Biochemist: A tryptophan on a helix is the most distinctive residue of this site, which also spans strands and loops. The target is a FabA-like domain protein from Lautropia, and the binder is a helical minibinder of 78 residues.

Target sequence: MSGRLTCPIVDVAPLLPHSGNMVLLDEILDYDEESLQGRATIREDHVFLRPEGVVPAWMAMEILAQGIAAFDGCHAAQAGRGPQLGFLLGSRKFSLYVDSLPVGADLQVNVRISTSSGQGFGVFDGELHWMNAPEDIQASLPQGSLVAAGALNVYQPGEAGGLAGLVGIQGS

Starting binder: QNYSDESEEEAEELAEAYVKASGDAKLMKETLKKLEVVIISEIRKSGLENAEELVEDFKATVKLQLESYDELEAKQNQ

Co-folded model of the target and the binder:
Amino acid sequence: MSGRLTCPIVDVAPLLPHSGNMVLLDEILDYDEESLQGRATIREDHVFLRPEGVVPAWMAMEILAQGIAAFDGCHAAQAGRGPQLGFLLGSRKFSLYVDSLPVGADLQVNVRISTSSGQGFGVFDGELHWMNAPEDIQASLPQGSLVAAGALNVYQPGEAGGLAGLVGIQGS
Amino acid sequence: QNYSDESEEEAEELAEAYVKASGDAKLMKETLKKLEVVIISEIRKSGLENAEELVEDFKATVKLQLESYDELEAKQNQ
Repeated sequence: MSGRLTCPIVDVAPLLPHSGNMVLLDEILDYDEESLQGRATIREDHVFLRPEGVVPAWMAMEILAQGIAAFDGCHAAQAGRGPQLGFLLGSRKFSLYVDSLPVGADLQVNVRISTSSGQGFGVFDGELHWMNAPEDIQASLPQGSLVAAGALNVYQPGEAGGLAGLVGIQGS
Repeated sequence: QNYSDESEEEAEELAEAYVKASGDAKLMKETLKKLEVVIISEIRKSGLENAEELVEDFKATVKLQLESYDELEAKQNQ
């Protein structure tokens, strides 16, 4: 269907139900009927920043979940709907290859729908890659390295179509 | 009212509260704990073959989230 949003999209927040410093996805590079590519940078104002300048590695799963939410948000916008909240359910097939994410790291976010089981349940395949890291750690984080990968189960309750979330009950 | 299941309606209200709680660790924690119960109920009603496996995966995910919110709450109380 035509009506695809023009990429790259650098103002991602309107396509997500998240707000403020909980928006972890910075840019949508491209998307299609089945997938989205995005970018995220670990910022100094990150809500979960620890004193040593890193965030917990499980945030990789949350970043990928926001990639999934952005994928849904792009398609919702094409259909004239607003962004909808979904819930990350996790996965036994998800691997983390790092212990933490350092401030300044620039990450590529790749998500692709795998299955949709109806009633708001779905599975996405996700990969998170280092694209750039702070100079003091670049030797240990080669460009293109895999940070996290696997299948992510998600749930969007409600009876709106697709991956519609709780925010869309009014339909406006 | 008979327009929706009580647990689905509760999940919708809690999801809105969770989004509005953004940045308030104590409120995010309290809301997420309530959401966990309701979403587990929805998974079990779903008829999915892997429902119990998914429940266990979700509990593990929530545990990681709650641990991070505990850390944030401690900072906010300093």

How should I read the comparisons?

Structural biologist: The structures and the direction of each change in binding come from computation, with no measurement to confirm them. Each round compares a binder mutation with the parent sequence, the best design so far, which is replaced only when predicted binding improves.

Biochemist: What happens with serine 68 to methionine?

Structural biologist: Ser68, on the binder's third helix, rests against the target's Phe48 and Trp58 and hydrogen-bonds to that tryptophan. Predicted binding is essentially unchanged, so serine stays. Methionine touches both rings without the hydrogen bond, perhaps making up for it with nonpolar surface.

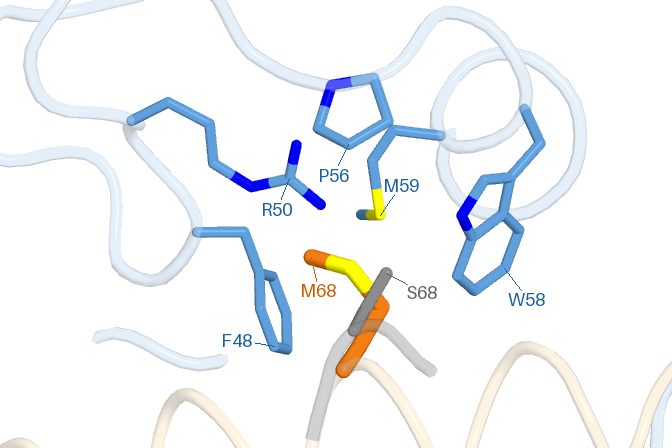
Serine 68 to methionine, with the old side chain gray, the new one orange and target residues, including Phe48 and Trp58, blue. Dashes in these pictures mark polar contacts in a single prediction; the discussion ignores those that don't recur across predictions.

Biochemist: And serine 68 to isoleucine, beside the same rings?

Structural biologist: It scores about level with the parent sequence. Isoleucine also keeps the ring contacts and gives up the hydrogen bond, suggesting that this spot accepts either a small polar residue or a larger hydrophobic one.

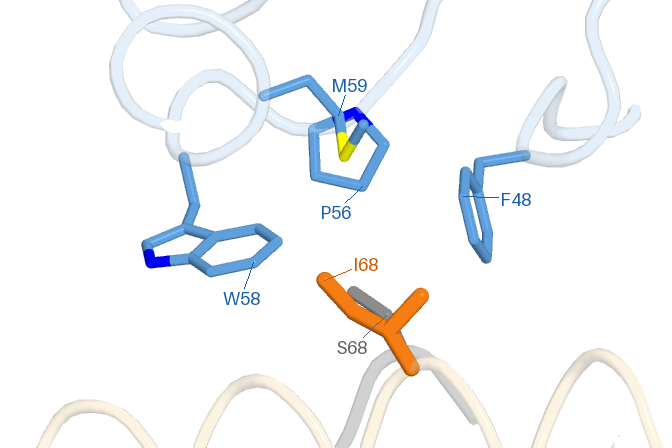
Serine 68 to isoleucine, with target Phe48, Pro56, Trp58 and Met59.

Biochemist: What about glutamate 42 to phenylalanine?

Structural biologist: Glu42, on the binder's second helix, lies against target Tyr155. Predicted affinity holds steady. Phenylalanine meets the same tyrosine, and binder Glu53 gains a backbone hydrogen bond with target Arg92. Pairing aromatic rings here seems to bring no net advantage.

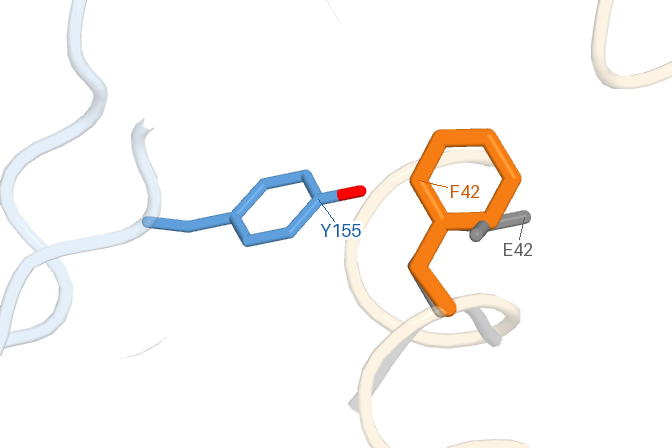
Glutamate 42 to phenylalanine, beside target Tyr155.

Biochemist: How does leucine 35 to lysine fare?

Structural biologist: Binder Leu35, also on the second helix, contacts target Phe87. The mutation is predicted to be neutral. Lysine still reaches the ring, plausibly through the hydrocarbon part of its side chain. Elsewhere, binder Glu16 meets target Leu85, binder Ser22 meets target Met22, and binder Glu42 hydrogen-bonds to target Tyr155.

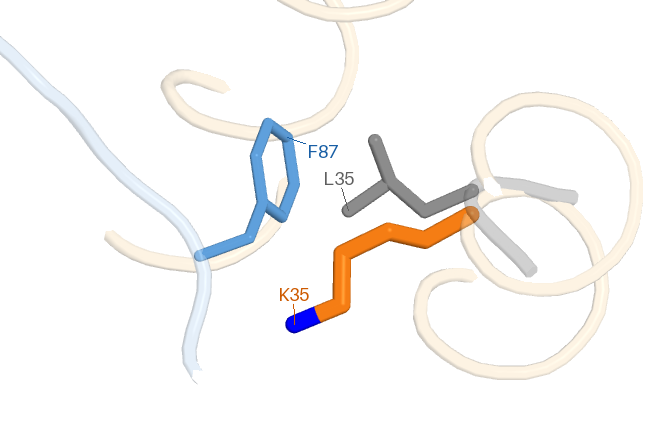
Leucine 35 to lysine, beside target Phe87.

Biochemist: What does glutamine 65 to tyrosine do?

Structural biologist: Gln65, on the binder's third helix, leans on target Trp58. The mutation is predicted to stabilize the complex, and Tyr65 enters the parent sequence. Tyrosine keeps the tryptophan contact while also touching and hydrogen-bonding to target Glu62. The likely advantage is that its ring suits the tryptophan while holding a hydroxyl within reach of the carboxylate.

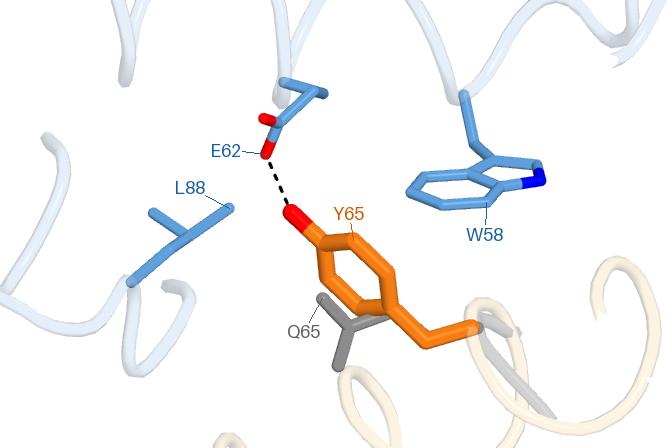
Glutamine 65 to tyrosine, with target Trp58, Glu62 and Leu88.

Biochemist: And glutamate 8 to aspartate?

Structural biologist: Glu8, on the binder's first helix, touches the target loop at Pro157 and Gly158, hydrogen-bonding to the glycine backbone. Predicted binding is unchanged. Aspartate keeps that bond and the proline contact, which may be enough. Binder Ala11 leaves Pro157 and binder Ser68 settles against target Trp58. Target Arg92 gains a salt bridge with binder Glu56 but loses its backbone hydrogen bond with binder Asp57.

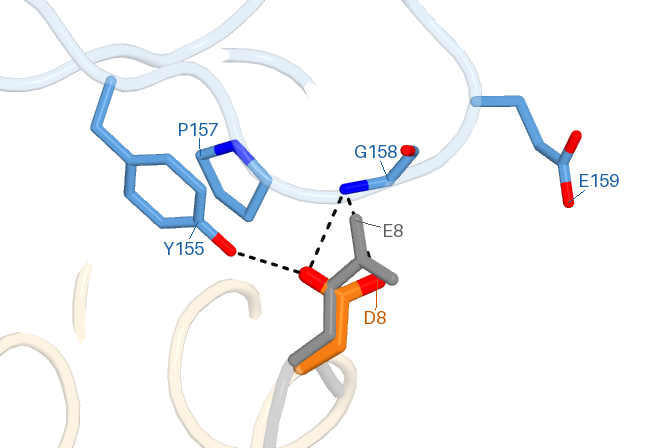
Glutamate 8 to aspartate, with target Pro157, Gly158 and Glu159.

Biochemist: What comes of serine 22 to methionine?

Structural biologist: Ser22 sits in a binder loop and only grazes the target's Ser19 and Met22. Predicted affinity increases, so this mutation is carried forward alongside Tyr65. The new methionine nestles against target His18 and Met22. Its long, flexible side chain probably covers surface that serine is too short to reach.

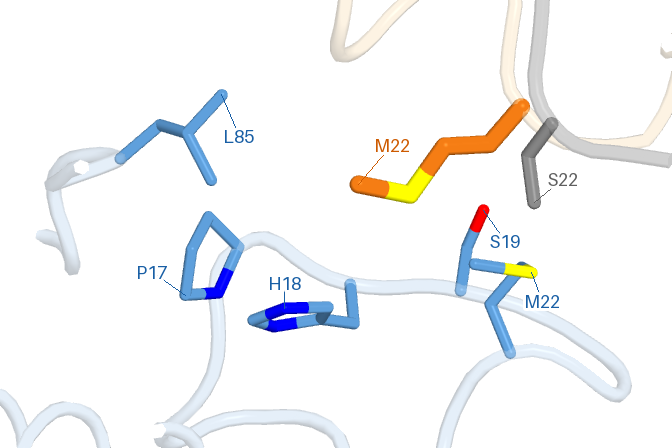
Binder serine 22 to methionine, with the target's His18, Ser19 and Met22.

Biochemist: What about aspartate 57 to serine?

Structural biologist: From the third helix, binder Asp57 contacts target Ser91 and Arg92, forming a salt bridge with the arginine and a hydrogen bond to its backbone. The variant scores on a par with the parent sequence. Serine bonds instead to the backbone of target Leu89 and Ser91, while binder Glu53 forms a salt bridge with Arg92, which may compensate.

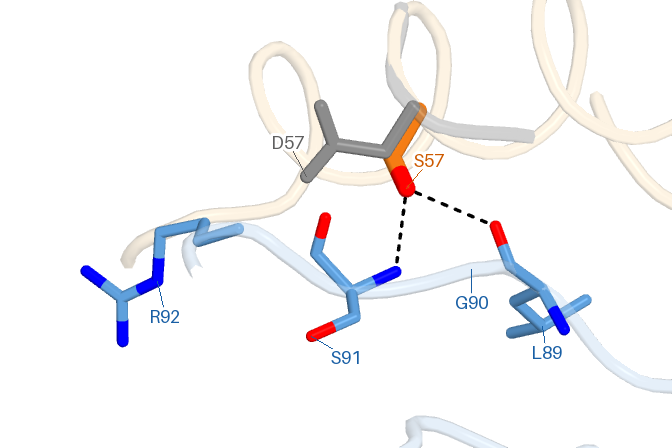
Aspartate 57 to serine, with target Leu89, Gly90, Ser91 and Arg92.

Biochemist: And leucine 35 to methionine, where the leucine meets target Phe87?

Structural biologist: That is predicted to impair binding, so leucine stays. Methionine still touches Phe87, and binder Glu53 gains a backbone hydrogen bond with target Arg92. These contacts don't explain the decline, particularly as lysine is tolerated in the earlier round.

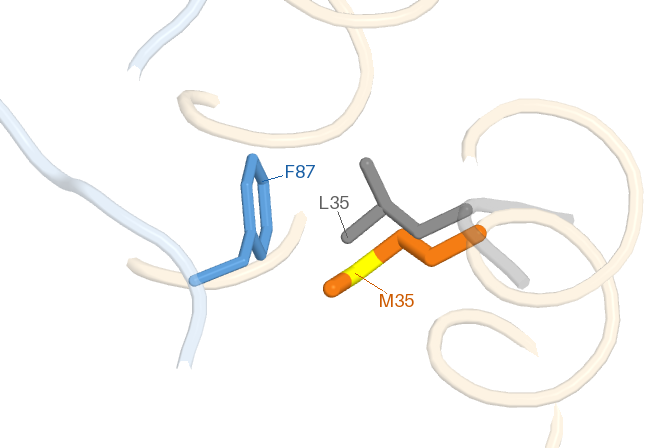
Leucine 35 to methionine, beside target Phe87.

Biochemist: How does glutamate 53 to tyrosine compare?

Structural biologist: Binder Glu53, on the third helix, lies against target Arg92. There is no appreciable change in predicted affinity. Tyrosine keeps that contact, but binder Leu54 parts from target Leu89, and binder Asp57 loses its contact with target Ser91 and its bond to the Arg92 backbone. An aromatic ring can pair well with arginine, possibly offsetting those losses.

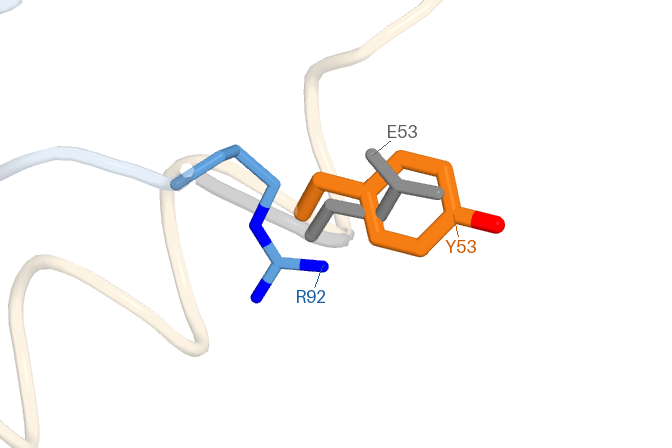
Glutamate 53 to tyrosine, beside target Arg92.

Biochemist: What happens with glutamate 71 to tryptophan?

Structural biologist: Binder Glu71, late in the third helix, makes a salt bridge with target Arg50. Predicted binding is unchanged. Tryptophan spreads over target Phe48, Leu49 and Arg50, but the salt bridge goes, as does the hydrogen bond from binder Lys75 to the Leu49 backbone. Binder Glu53 gains a backbone bond with target Arg92. Gains and losses appear to cancel.

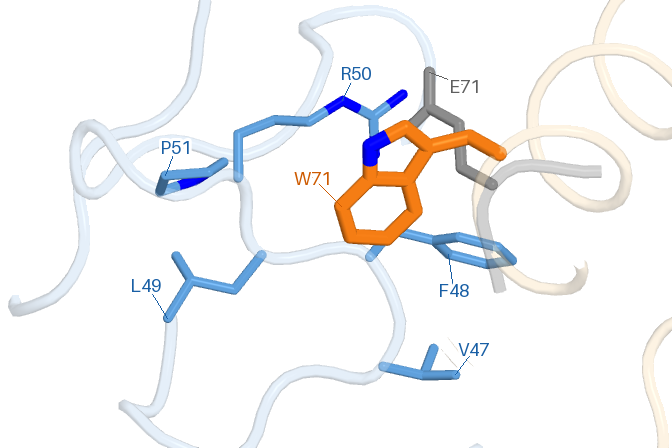
Glutamate 71 to tryptophan, with target Phe48, Leu49 and Arg50.

Biochemist: And aspartate 57 to asparagine, given the aspartate's ties to target Ser91 and Arg92?

Structural biologist: It scores about the same as the parent sequence. Asparagine merely brushes the target from Leu89 to Arg92, with neither the salt bridge nor the hydrogen bond. Those interactions may be worth little overall, as is common where water competes for polar groups.

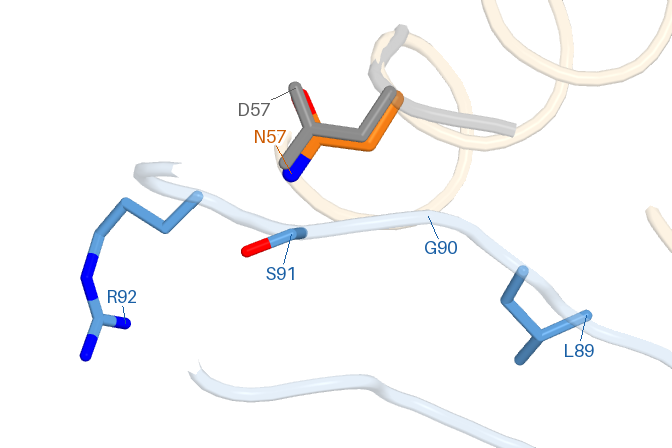
Aspartate 57 to asparagine, with target Leu89 through Arg92.

Biochemist: What does glutamate 42 to leucine do?

Structural biologist: In the current parent sequence, Glu42 both touches and hydrogen-bonds to target Tyr155. The predicted effect is neutral. Leucine keeps the contact without the bond, so that bond seems dispensable. Binder Ser46 gains a backbone hydrogen bond with target Gln119, while binder Ala11, Ile39 and Asp57 lose contact with target Pro157, Tyr155 and Ser91, respectively.

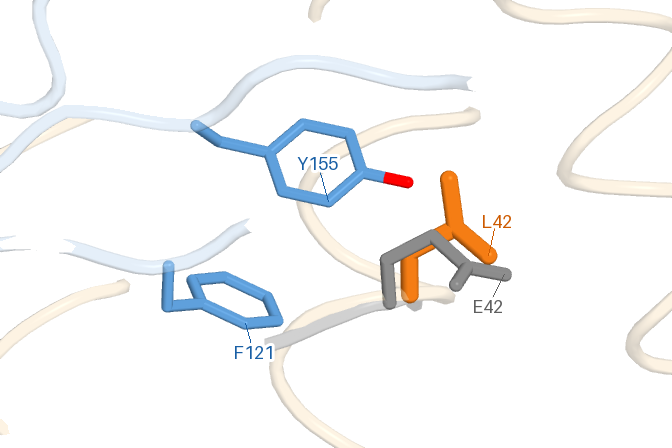
Glutamate 42 to leucine, with target Phe121 and Tyr155.

Biochemist: What about glutamate 8 to aspartate, now that the binder carries Met22?

Structural biologist: Here binder Glu8 hydrogen-bonds to the backbone of target Gly158. Predicted affinity again stays level. Aspartate bonds to target Tyr155 instead, and binder Asp57 loses its bond to the backbone of target Arg92. One polar partner apparently serves about as well as another at position 8.

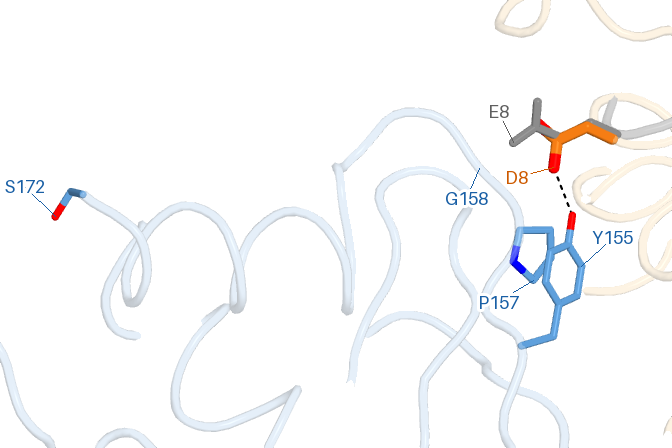
Glutamate 8 to aspartate, with target Tyr155, Pro157 and Gly158.

Biochemist: How does the binder's methionine 22 to isoleucine fare?

Structural biologist: That methionine rests on target His18 and Met22. Predicted binding is reduced, and the mutation is dropped. Isoleucine keeps only the contact with target Met22. Being shorter and branched, it probably cannot reach the histidine, so hydrophobicity alone seems insufficient.

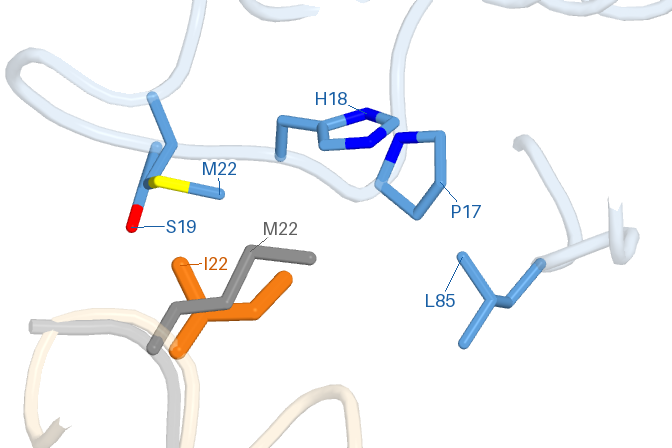
Binder methionine 22 to isoleucine, with the target's His18, Ser19 and Met22.

Biochemist: And tyrosine 65 to phenylalanine?

Structural biologist: Binder Tyr65 contacts target Trp58 and Glu62, with a hydrogen bond to the glutamate. The variant scores below the parent sequence. Phenylalanine touches both residues and adds target Leu88, but has no hydroxyl, which points to the lost hydrogen bond as the cause.

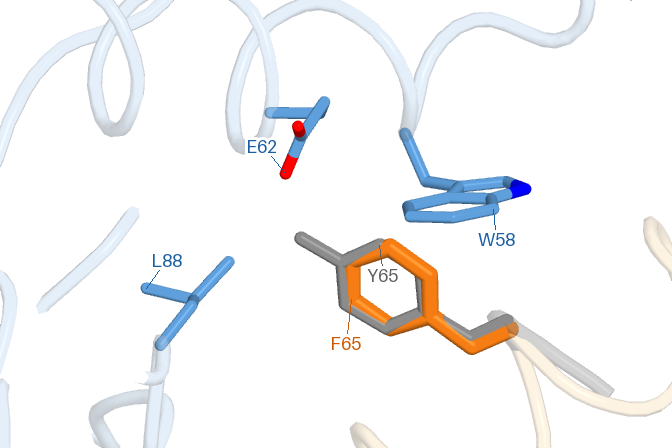
Tyrosine 65 to phenylalanine, with target Trp58, Glu62 and Leu88.

Biochemist: What comes of alanine 11 to lysine?

Structural biologist: Binder Ala11, on the first helix, sits against target Pro157. The mutation is predicted to destabilize the complex. Lysine only skims target Tyr155, and binder Glu12 loses its hold on target Pro157 and Gly158, including a hydrogen bond to the glycine backbone. Binder Glu53 gains a backbone bond with target Arg92, and binder Ser68 moves against target Trp58. The longer side chain may cost more than those gains supply by pushing the helix and target loop apart.

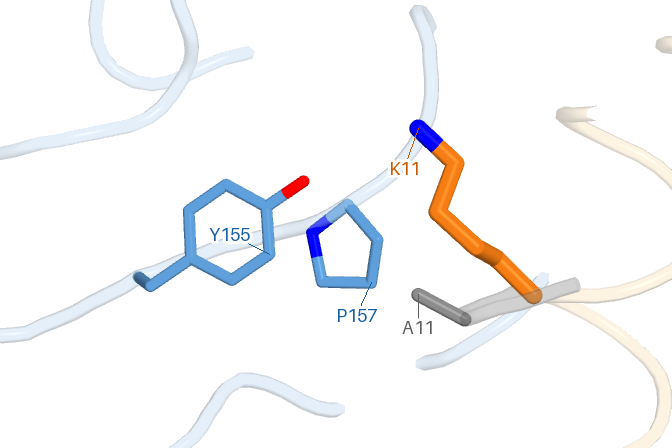
Alanine 11 to lysine, with target Tyr155 and Pro157.

Biochemist: What about tyrosine 65 to arginine, where the tyrosine spans target Trp58 and Glu62?

Structural biologist: Predicted affinity decreases, so tyrosine remains. Arginine forms a salt bridge with Glu62 but leaves Trp58. Binder Ser68 settles against that tryptophan, and binder Asp57 loses its bond to the backbone of target Arg92. Charge pairing seemingly cannot replace a ring lying on the tryptophan.

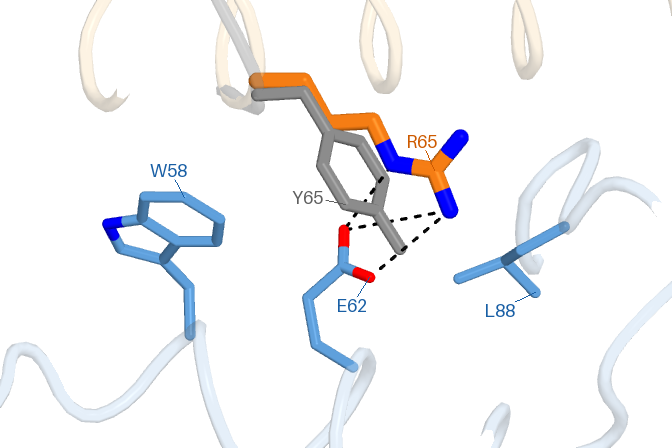
Tyrosine 65 to arginine, with target Trp58, Glu62 and Leu88.

Biochemist: Which design comes out best overall?

Structural biologist: The one carrying glutamine 65 to tyrosine and serine 22 to methionine. Its predicted binding is improved over the start, and its interface is modelled with confidence.

Final binder: QNYSDESEEEAEELAEAYVKAMGDAKLMKETLKKLEVVIISEIRKSGLENAEELVEDFKATVKLYLESYDELEAKQNQ

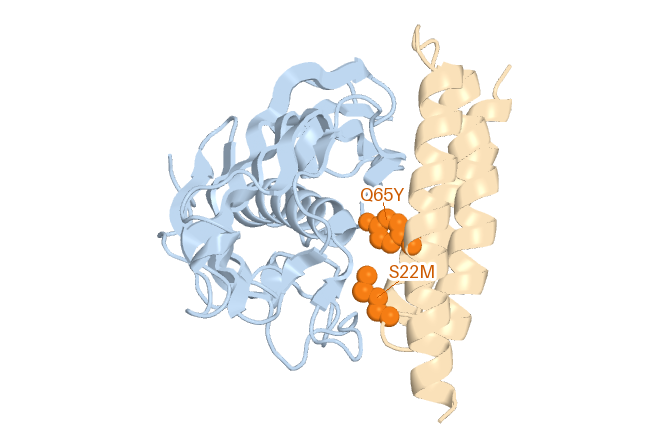
The whole final complex, with the target pale blue, the binder pale orange and the binder's changed side chains, Met22 and Tyr65, as orange spheres.

Biochemist: So what does this target want from a binder?

Structural biologist: The predictions favor a side chain at binder position 65 that both lies on target Trp58 and hydrogen-bonds to target Glu62, as tyrosine does. At position 22 they favor a long, flexible, nonpolar residue reaching the target's His18 and Met22. Alanine is worth keeping at 11, beside target Pro157, and leucine at 35, against target Phe87, although lysine is tolerated there in the starting design.

The modelled interface also sets binder Ala15, Val19, Ile39, Ile43, Leu54 and Phe58 on the hydrophobic surface formed by target Leu85, Phe87, Leu89 and Phe121, though no round tests those positions. Binder positions 8, 42, 53, 57, 68 and 71 accept the replacements tried without predicted gain. The predictions argue against phenylalanine or arginine at 65, isoleucine at 22, lysine at 11 and methionine at 35.